Scientist: A tryptophan on a β-strand is the most distinctive residue of this site, on a DUF1488 domain-containing protein from Burkholderiales. The binder is an antibody Fv.

Target: MSTEAYFHGDSGTVRFWVQLDQAPIGAMVRKETLHYRYRPLAVNDDPLETYRDNAAEIDSAVRRRVAAGSAEPILLRDADIAPRPGAGTGR

Starting design: VH: QVQLQQSGAELMKPGASVKISCKSTGYSLTDFELEWIKQRPGHGLEWIGEIIPDIGFINYNEKFKGKATFTADTSSNTAYMQLSSLTFEDSAVYYCARRELSPGSGYKYYWGQGTSVTVSS VL: DIVMTQSPSSLSASLGGRVTITCKASQDIFNRVGWYQHRPGKGPRLLIHYAKYLQPGIPSRFSGGGSGRDYSFNISNLEPEDIATYYCLQRFSTATFGGGTKLEIK

Here is the predicted structure of the unmutated complex.
Amino acid sequence: MSTEAYFHGDSGTVRFWVQLDQAPIGAMVRKETLHYRYRPLAVNDDPLETYRDNAAEIDSAVRRRVAAGSAEPILLRDADIAPRPGAGTGR
Amino acid sequence: QVQLQQSGAELMKPGASVKISCKSTGYSLTDFELEWIKQRPGHGLEWIGEIIPDIGFINYNEKFKGKATFTADTSSNTAYMQLSSLTFEDSAVYYCARRELSPGSGYKYYWGQGTSVTVSS
Amino acid sequence: DIVMTQSPSSLSASLGGRVTITCKASQDIFNRVGWYQHRPGKGPRLLIHYAKYLQPGIPSRFSGGGSGRDYSFNISNLEPEDIATYYCLQRFSTATFGGGTKLEIK
Repeated sequence: MSTEAYFHGDSGTVRFWVQLDQAPIGAMVRKETLHYRYRPLAVNDDPLETYRDNAAEIDSAVRRRVAAGSAEPILLRDADIAPRPGAGTGR
Repeated sequence: QVQLQQSGAELMKPGASVKISCKSTGYSLTDFELEWIKQRPGHGLEWIGEIIPDIGFINYNEKFKGKATFTADTSSNTAYMQLSSLTFEDSAVYYCARRELSPGSGYKYYWGQGTSVTVSS
Repeated sequence: DIVMTQSPSSLSASLGGRVTITCKASQDIFNRVGWYQHRPGKGPRLLIHYAKYLQPGIPSRFSGGGSGRDYSFNISNLEPEDIATYYCLQRFSTATFGGGTKLEIK
């Protein structure tokens, strides 16, 4: 989890870094992407708190983008954190 | 081989607008961030902002909001920066640049040749 | 906006010598700083990424370090090709160049 993550208000993105071998790789996710995936019924949800609560999944999405050939800066798309098939129905 | 080819020098009057182009060859614009940088004579470098054309992401340095406007035409593989309400302080060389950091391949930073804009009465 | 205060603005040194350039950020930037060489007539060249990682093909006489707000860049065994202006660039919050350091060899 990126402890230096922050919300960049002008772009509406959470900025964070995912540790790789040597240097971490920089990534971004839009507050709307976080809201609709994790907090669809909330009002005034905090996108940085949503990132922190779900960092394991979000950071894994960045690693999949890197493995698929994407380079910094990585802006996560809605599809990158969509619910995975077979994830179960346990709430 | 990746190249960024910019439009030619511009001589402009105060109050006018100018549009600088940056054509990418060797790869598509759609998958990568493009940046714009200003270099004034006798001054250092200033980062103007960035665009990721594929997803429509644009982010300006606060100092350049209202001054610079980024667009891109992915069908022609060309990015643009428009500077509005030109003043003498807008006289500079303007660069487009593309960075790429991937695990194992290192950090690549490709620069256009620069576009000189001169604002004079 | 993060301000990068680069020092010195210019310096003169002898061949074979050593120079140190510093950048101080207005807030913590967590090593999100690169060091660039800008020679006249050429585009800037990245030398150091993430405060300390030497880029492929860059001689080991270039090095970087620091943390938090305080970062340094060193050139040892100065050669004539090192005549250039050097910049730090933070990439923690958007991006900000330092004011630059013009290096001359006397």

H: and L: mark the antibody's heavy and light chains, each numbered sequentially, and residues without a prefix are the target's.

Colleague: All the structures and outcomes we discuss are computed, and none is measured experimentally.

Scientist: What does H:F57M do in CDR-H2?

Colleague: It is predicted to bind more weakly than the starting design. Phenylalanine rests against S11, M28 and L75, while methionine keeps the first two and loses L75. A broad ring probably covers this largely hydrophobic patch better than a flexible chain.

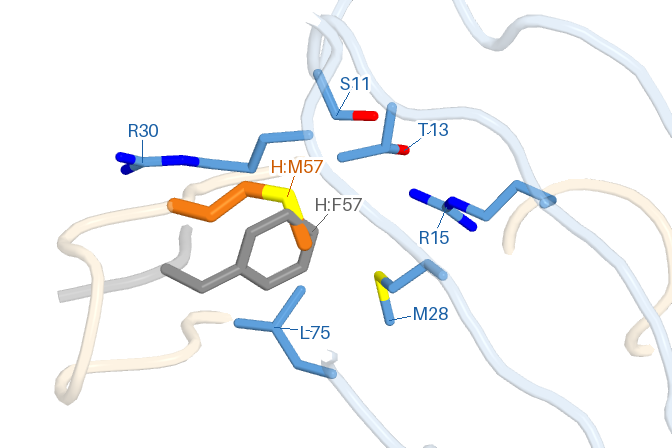
H:F57M near S11, M28 and L75, with the old side chain gray, the new one orange and target residues blue. Each close-up shows one of several predicted models, with close polar atoms joined by dashes; some don't hold up in repeat predictions, and the text doesn't count them.

Scientist: And H:I55V, in the same loop?

Colleague: That variant is superior by the score and becomes the running best. Valine keeps the backbone hydrogen bond to R30 and the contact with L75, and also meets R77. Dropping a methyl group may let the loop settle a little differently.

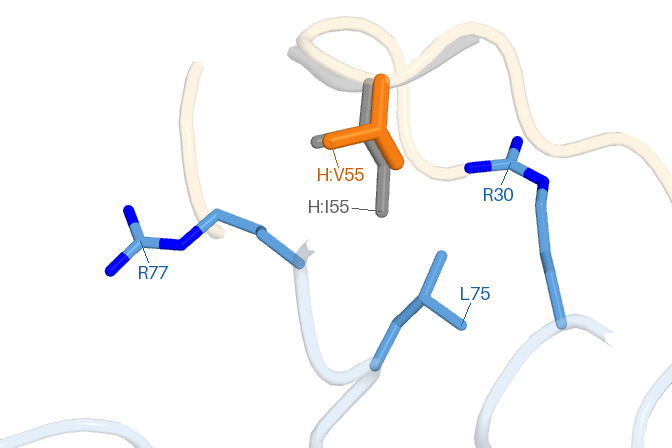
H:I55V with R30, L75 and R77.

Scientist: What about H:R99E in CDR-H3?

Colleague: Predicted binding is far weaker. Arginine forms a salt bridge with E72 and lies against P73, whereas glutamate hydrogen-bonds to S70. The antibody shifts, and L:R32 leaves E4 for E72. Bringing a negative charge toward E72 is the likely trouble.

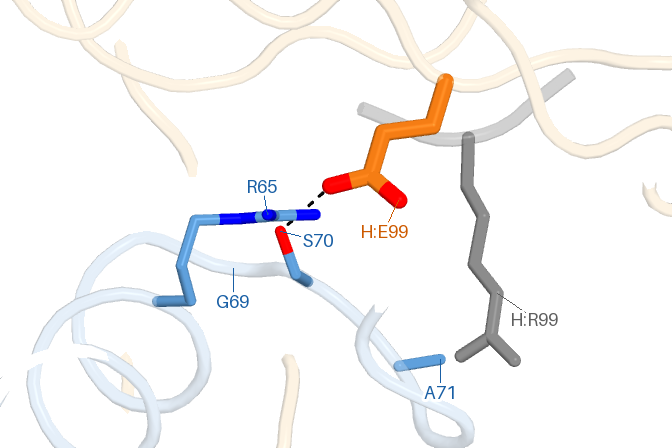
H:R99E near S70 and A71, with the old binder overlaid on the new pose.

Scientist: How does H:N59S fare in CDR-H2?

Colleague: It scores about level with the running best and is not kept. Asparagine only grazes H8, S11 and R15, and serine still grazes H8 and R15, so this side chain seems to contribute little.

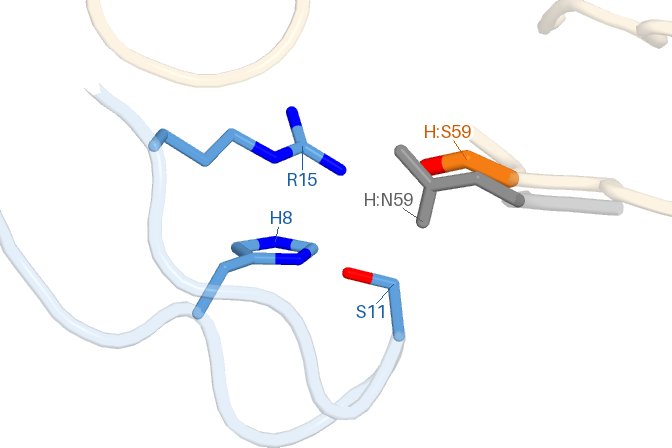
H:N59S with H8, S11 and R15.

Scientist: On the light chain, what comes of L:Y50M/L:S93V?

Colleague: The pair is far inferior by the score. In CDR-L2, tyrosine covers A23 and P24, but methionine reaches only P24. In CDR-L3, valine presses on Y6, which serine merely brushes. Either the lost ring or the added bulk could be responsible.

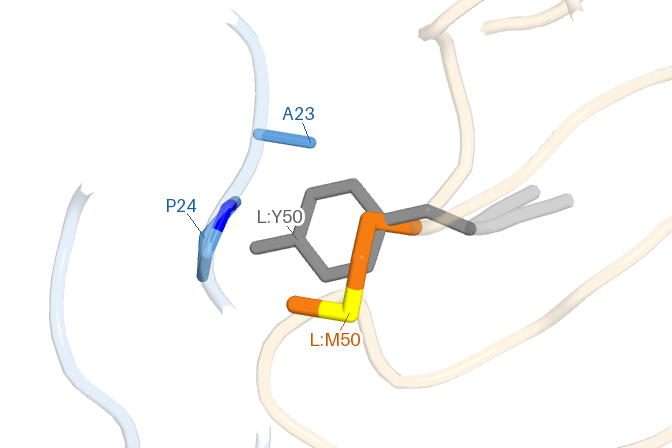
L:Y50M with A23 and P24.

Scientist: And H:P103K in CDR-H3?

Colleague: Predicted binding hardly changes, so the running best stands. Proline sits against L20 and V66, while lysine finds no lasting partner. That hydrophobic contact appears dispensable.

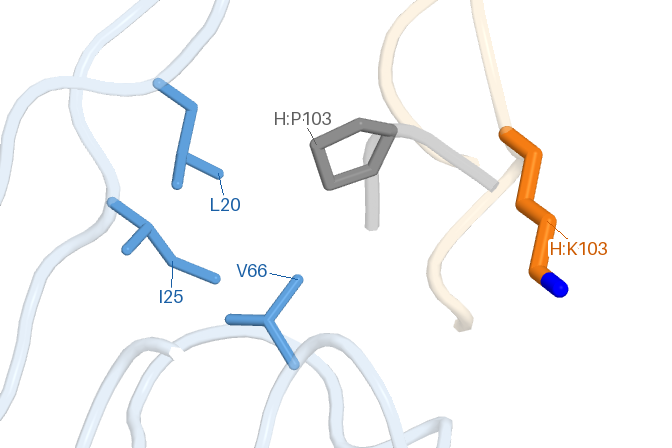
H:P103K with L20, I25 and V66.

Scientist: What happens with H:G104D/L:F30G?

Colleague: This variant is predicted to bind much more weakly. Neither residue at H:104 holds a steady target contact. Glycine at L:30 in CDR-L1 gives up the ring's contact with E4, and the salt bridge from L:R32 to E4 also disappears. The ring may support that bridge, though the aspartate could also disturb CDR-H3.

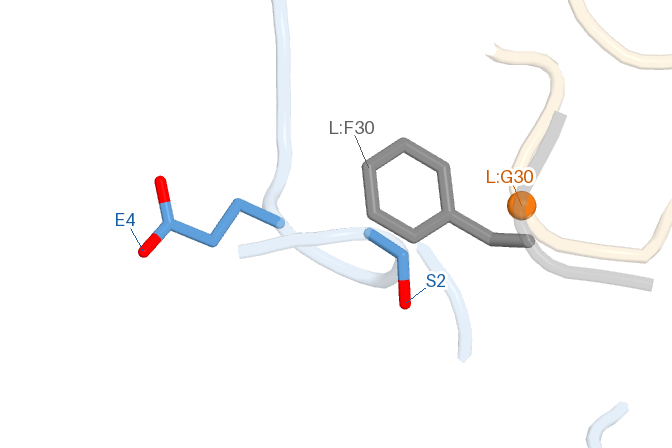
L:F30G with S2 and E4.

Scientist: How about H:L101R/H:Y107R, both in CDR-H3?

Colleague: Tighter binding is predicted, and both edits enter the running best. H:L101 lies against E72 and shares a backbone hydrogen bond with it, while arginine there only skims A71. H:107 goes from brushing A23 to a salt bridge with E72, as H:R99 loses its own. More positive charge near this glutamate plausibly helps, but neither edit is tested alone.

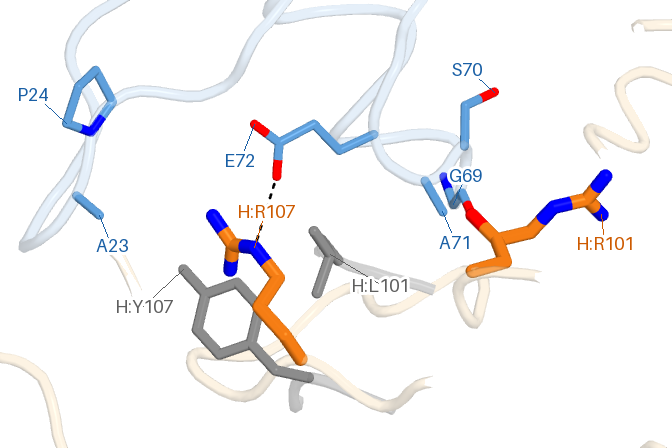
H:L101R/H:Y107R near A23, A71 and E72, with the old binder overlaid on the new pose.

Scientist: What does H:E50S/H:V55W do in CDR-H2?

Colleague: By the score it is inferior to the running best. Serine loses the glutamate's faint contacts with R15 and P73. Tryptophan keeps the backbone bond to R30 and the contact with L75, but leans on R30 in place of R77. The large ring may fit poorly, or the negative charge near R15 may be missed.

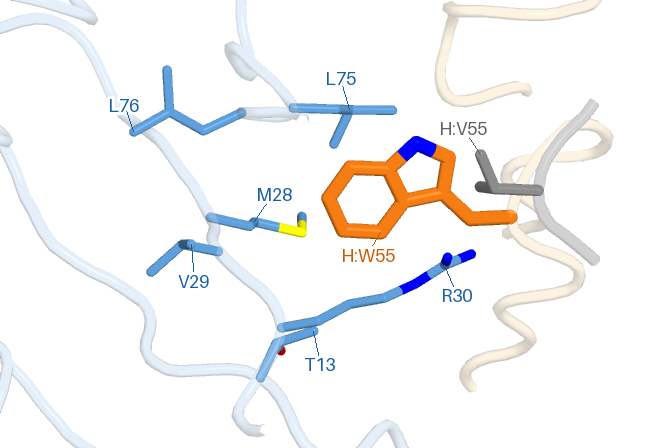
H:V55W near R30 and L75, with the old binder overlaid on the new pose.

Scientist: And L:S93F?

Colleague: It is predicted to bind far more weakly. Serine sits lightly beside Y6 and H8, whereas phenylalanine lies against R15, W17, G26, A27 and M28 in a shifted pose. The heavy chain loses contacts with S11, P73 and L75. The ring apparently cannot be accommodated without displacing the antibody.

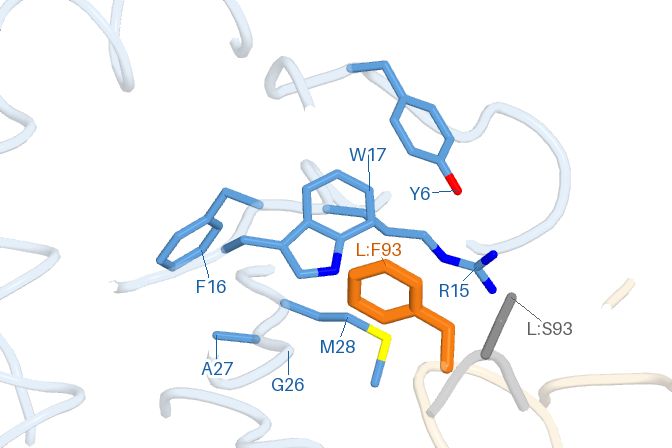
L:S93F near R15, W17 and M28, with the old binder overlaid on the new pose.

Scientist: What does H:N59S do with the two new arginines present?

Colleague: Again the score is essentially unchanged, and the edit is left out. The faint touch on S11 goes, as does the contact of L:T94 with H8, with no evident cost.

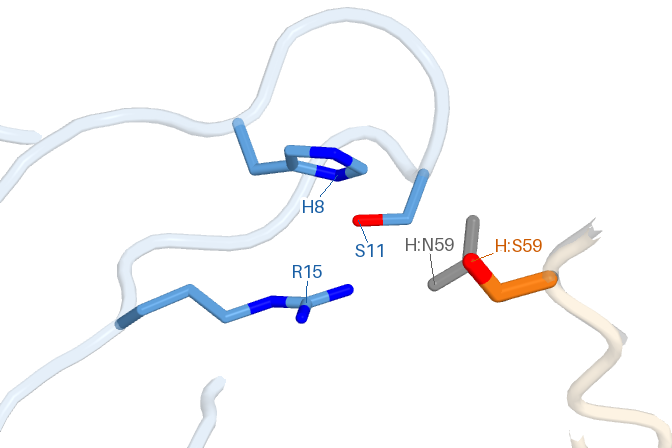
H:N59S beside H8, S11 and R15.

Scientist: What about H:E50P/L:F30L?

Colleague: That is far inferior by the score. Proline loses the light contacts with R15 and P73. Leucine still meets E4, but L:R32 and L:F92 no longer nestle against it. Proline may distort the heavy chain's backbone, or leucine may replace the ring poorly, and the pair cannot tell us which.

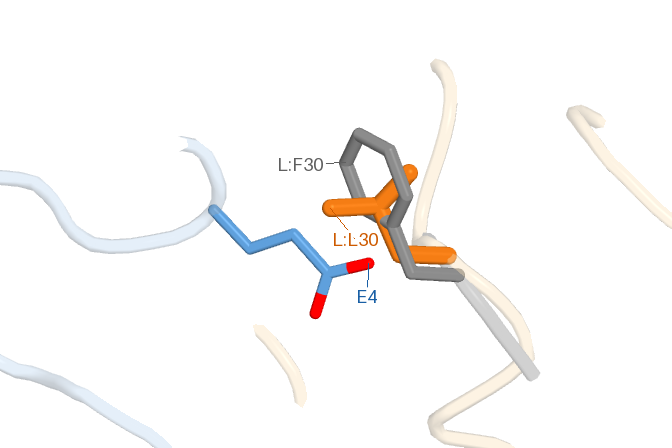
L:F30L with E4.

Scientist: How does H:D31E/L:T94D fare?

Colleague: It is predicted to bind more tightly and becomes the running best. In CDR-H1, the longer glutamate just reaches R77, where aspartate has no steady contact. In CDR-L3, aspartate keeps threonine's contact with H8 and adds a hydrogen bond, a natural pairing of carboxylate and histidine. That bond looks the likelier contributor, though the edits come together.

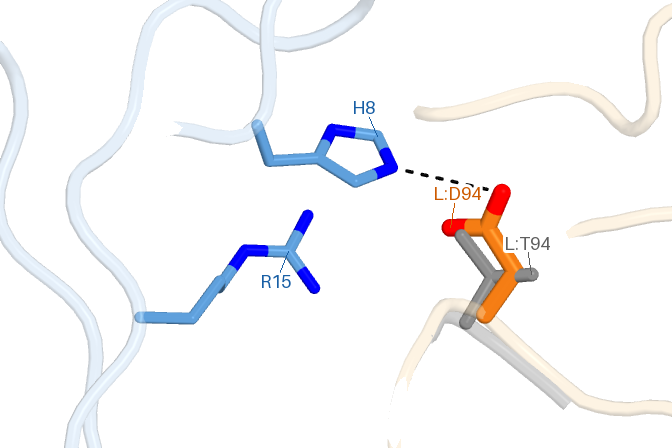
L:T94D with H8 and R15.

Scientist: And H:V55F/L:S93G?

Colleague: The score is comparable, so neither is adopted. Phenylalanine keeps valine's contacts with R30, L75 and R77, so H:55 apparently need not be small. Glycine loses the hydrogen bond that L:S93 now makes to Y6. Both seem tolerated, unless their effects cancel.

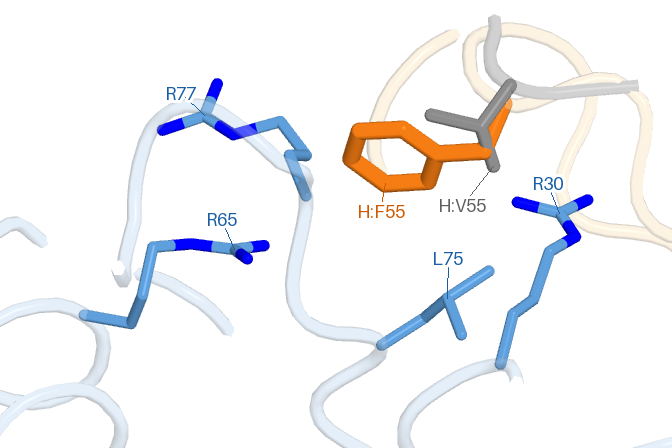
H:V55F with R30, L75 and R77.

Scientist: What about restoring two original residues with H:E31D/H:R107Y?

Colleague: Predicted binding stays about the same, and the running best holds. Aspartate loses the slight reach to R77. Tyrosine replaces the salt bridge to E72 with a hydrogen bond and close contact, while H:R101 gains hydrogen bonds to the backbone of A23 and P24. This suggests H:R101 and L:D94 can sustain the earlier gains.

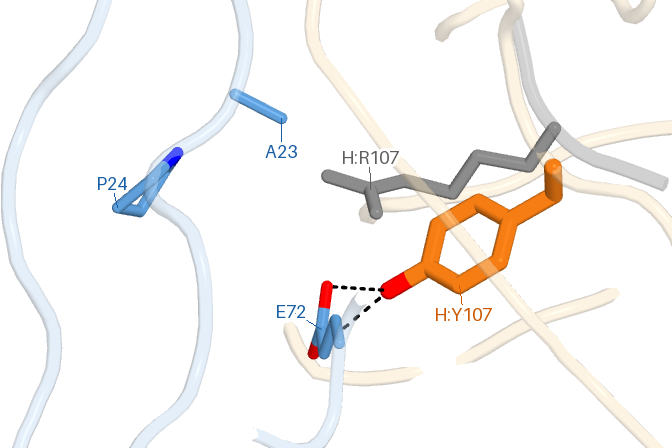
H:R107Y with A23, P24 and E72.

Scientist: What does H:F57D/L:R32Y do?

Colleague: Much weaker binding is predicted. The edits remove the ring that covers S11, M28 and L75, and the CDR-L1 arginine that lies against W17 and pairs with E4. Losing both plausibly unseats the antibody, but its placement is too uncertain to describe new contacts or divide the blame.

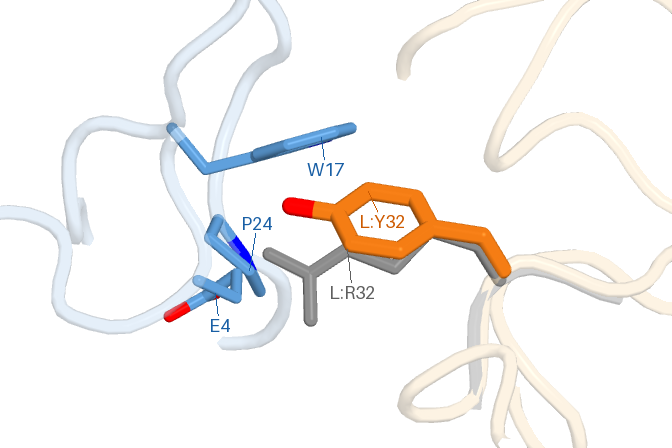
L:R32Y near E4, W17 and P24, with the variant overlaid on the earlier design's pose.

Scientist: Which design is best overall?

Colleague: The one carrying H:D31E/H:I55V/H:L101R/H:Y107R/L:T94D. It is far superior to the start by the score, and its interface is predicted with confidence.

Final design: VH: QVQLQQSGAELMKPGASVKISCKSTGYSLTEFELEWIKQRPGHGLEWIGEIIPDVGFINYNEKFKGKATFTADTSSNTAYMQLSSLTFEDSAVYYCARRERSPGSGRKYYWGQGTSVTVSS VL: DIVMTQSPSSLSASLGGRVTITCKASQDIFNRVGWYQHRPGKGPRLLIHYAKYLQPGIPSRFSGGGSGRDYSFNISNLEPEDIATYYCLQRFSDATFGGGTKLEIK

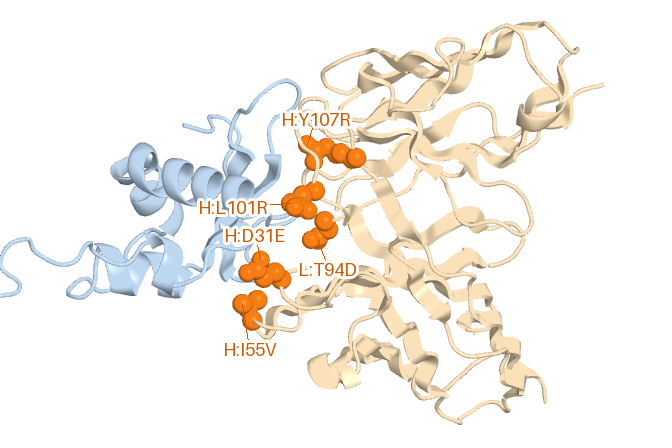
The final complex, with the target pale blue, the binder pale orange and side chains that differ from the start as orange spheres.

Scientist: So what does this target want from a binder?

Colleague: The predictions favor an aromatic ring at H:57 over M28 and L75, beside a hydrophobic residue at H:55, where valine outperforms isoleucine and phenylalanine seems acceptable. They favor positive charge in CDR-H3 near E72, with arginine or tyrosine at H:107 to engage it, and aspartate at L:94 for H8.

The light chain's modelled hold also rests on L:F30, L:R32 and L:F92 around E4 and W17, and on L:Y50 and L:Y53 along the loop from Q22 to P24, although none of these is edited alone. H:59 and H:103 look forgiving. The predictions argue against negative charge at H:99, bulk at L:93, and giving up the rings or the arginine that meet L75 and E4.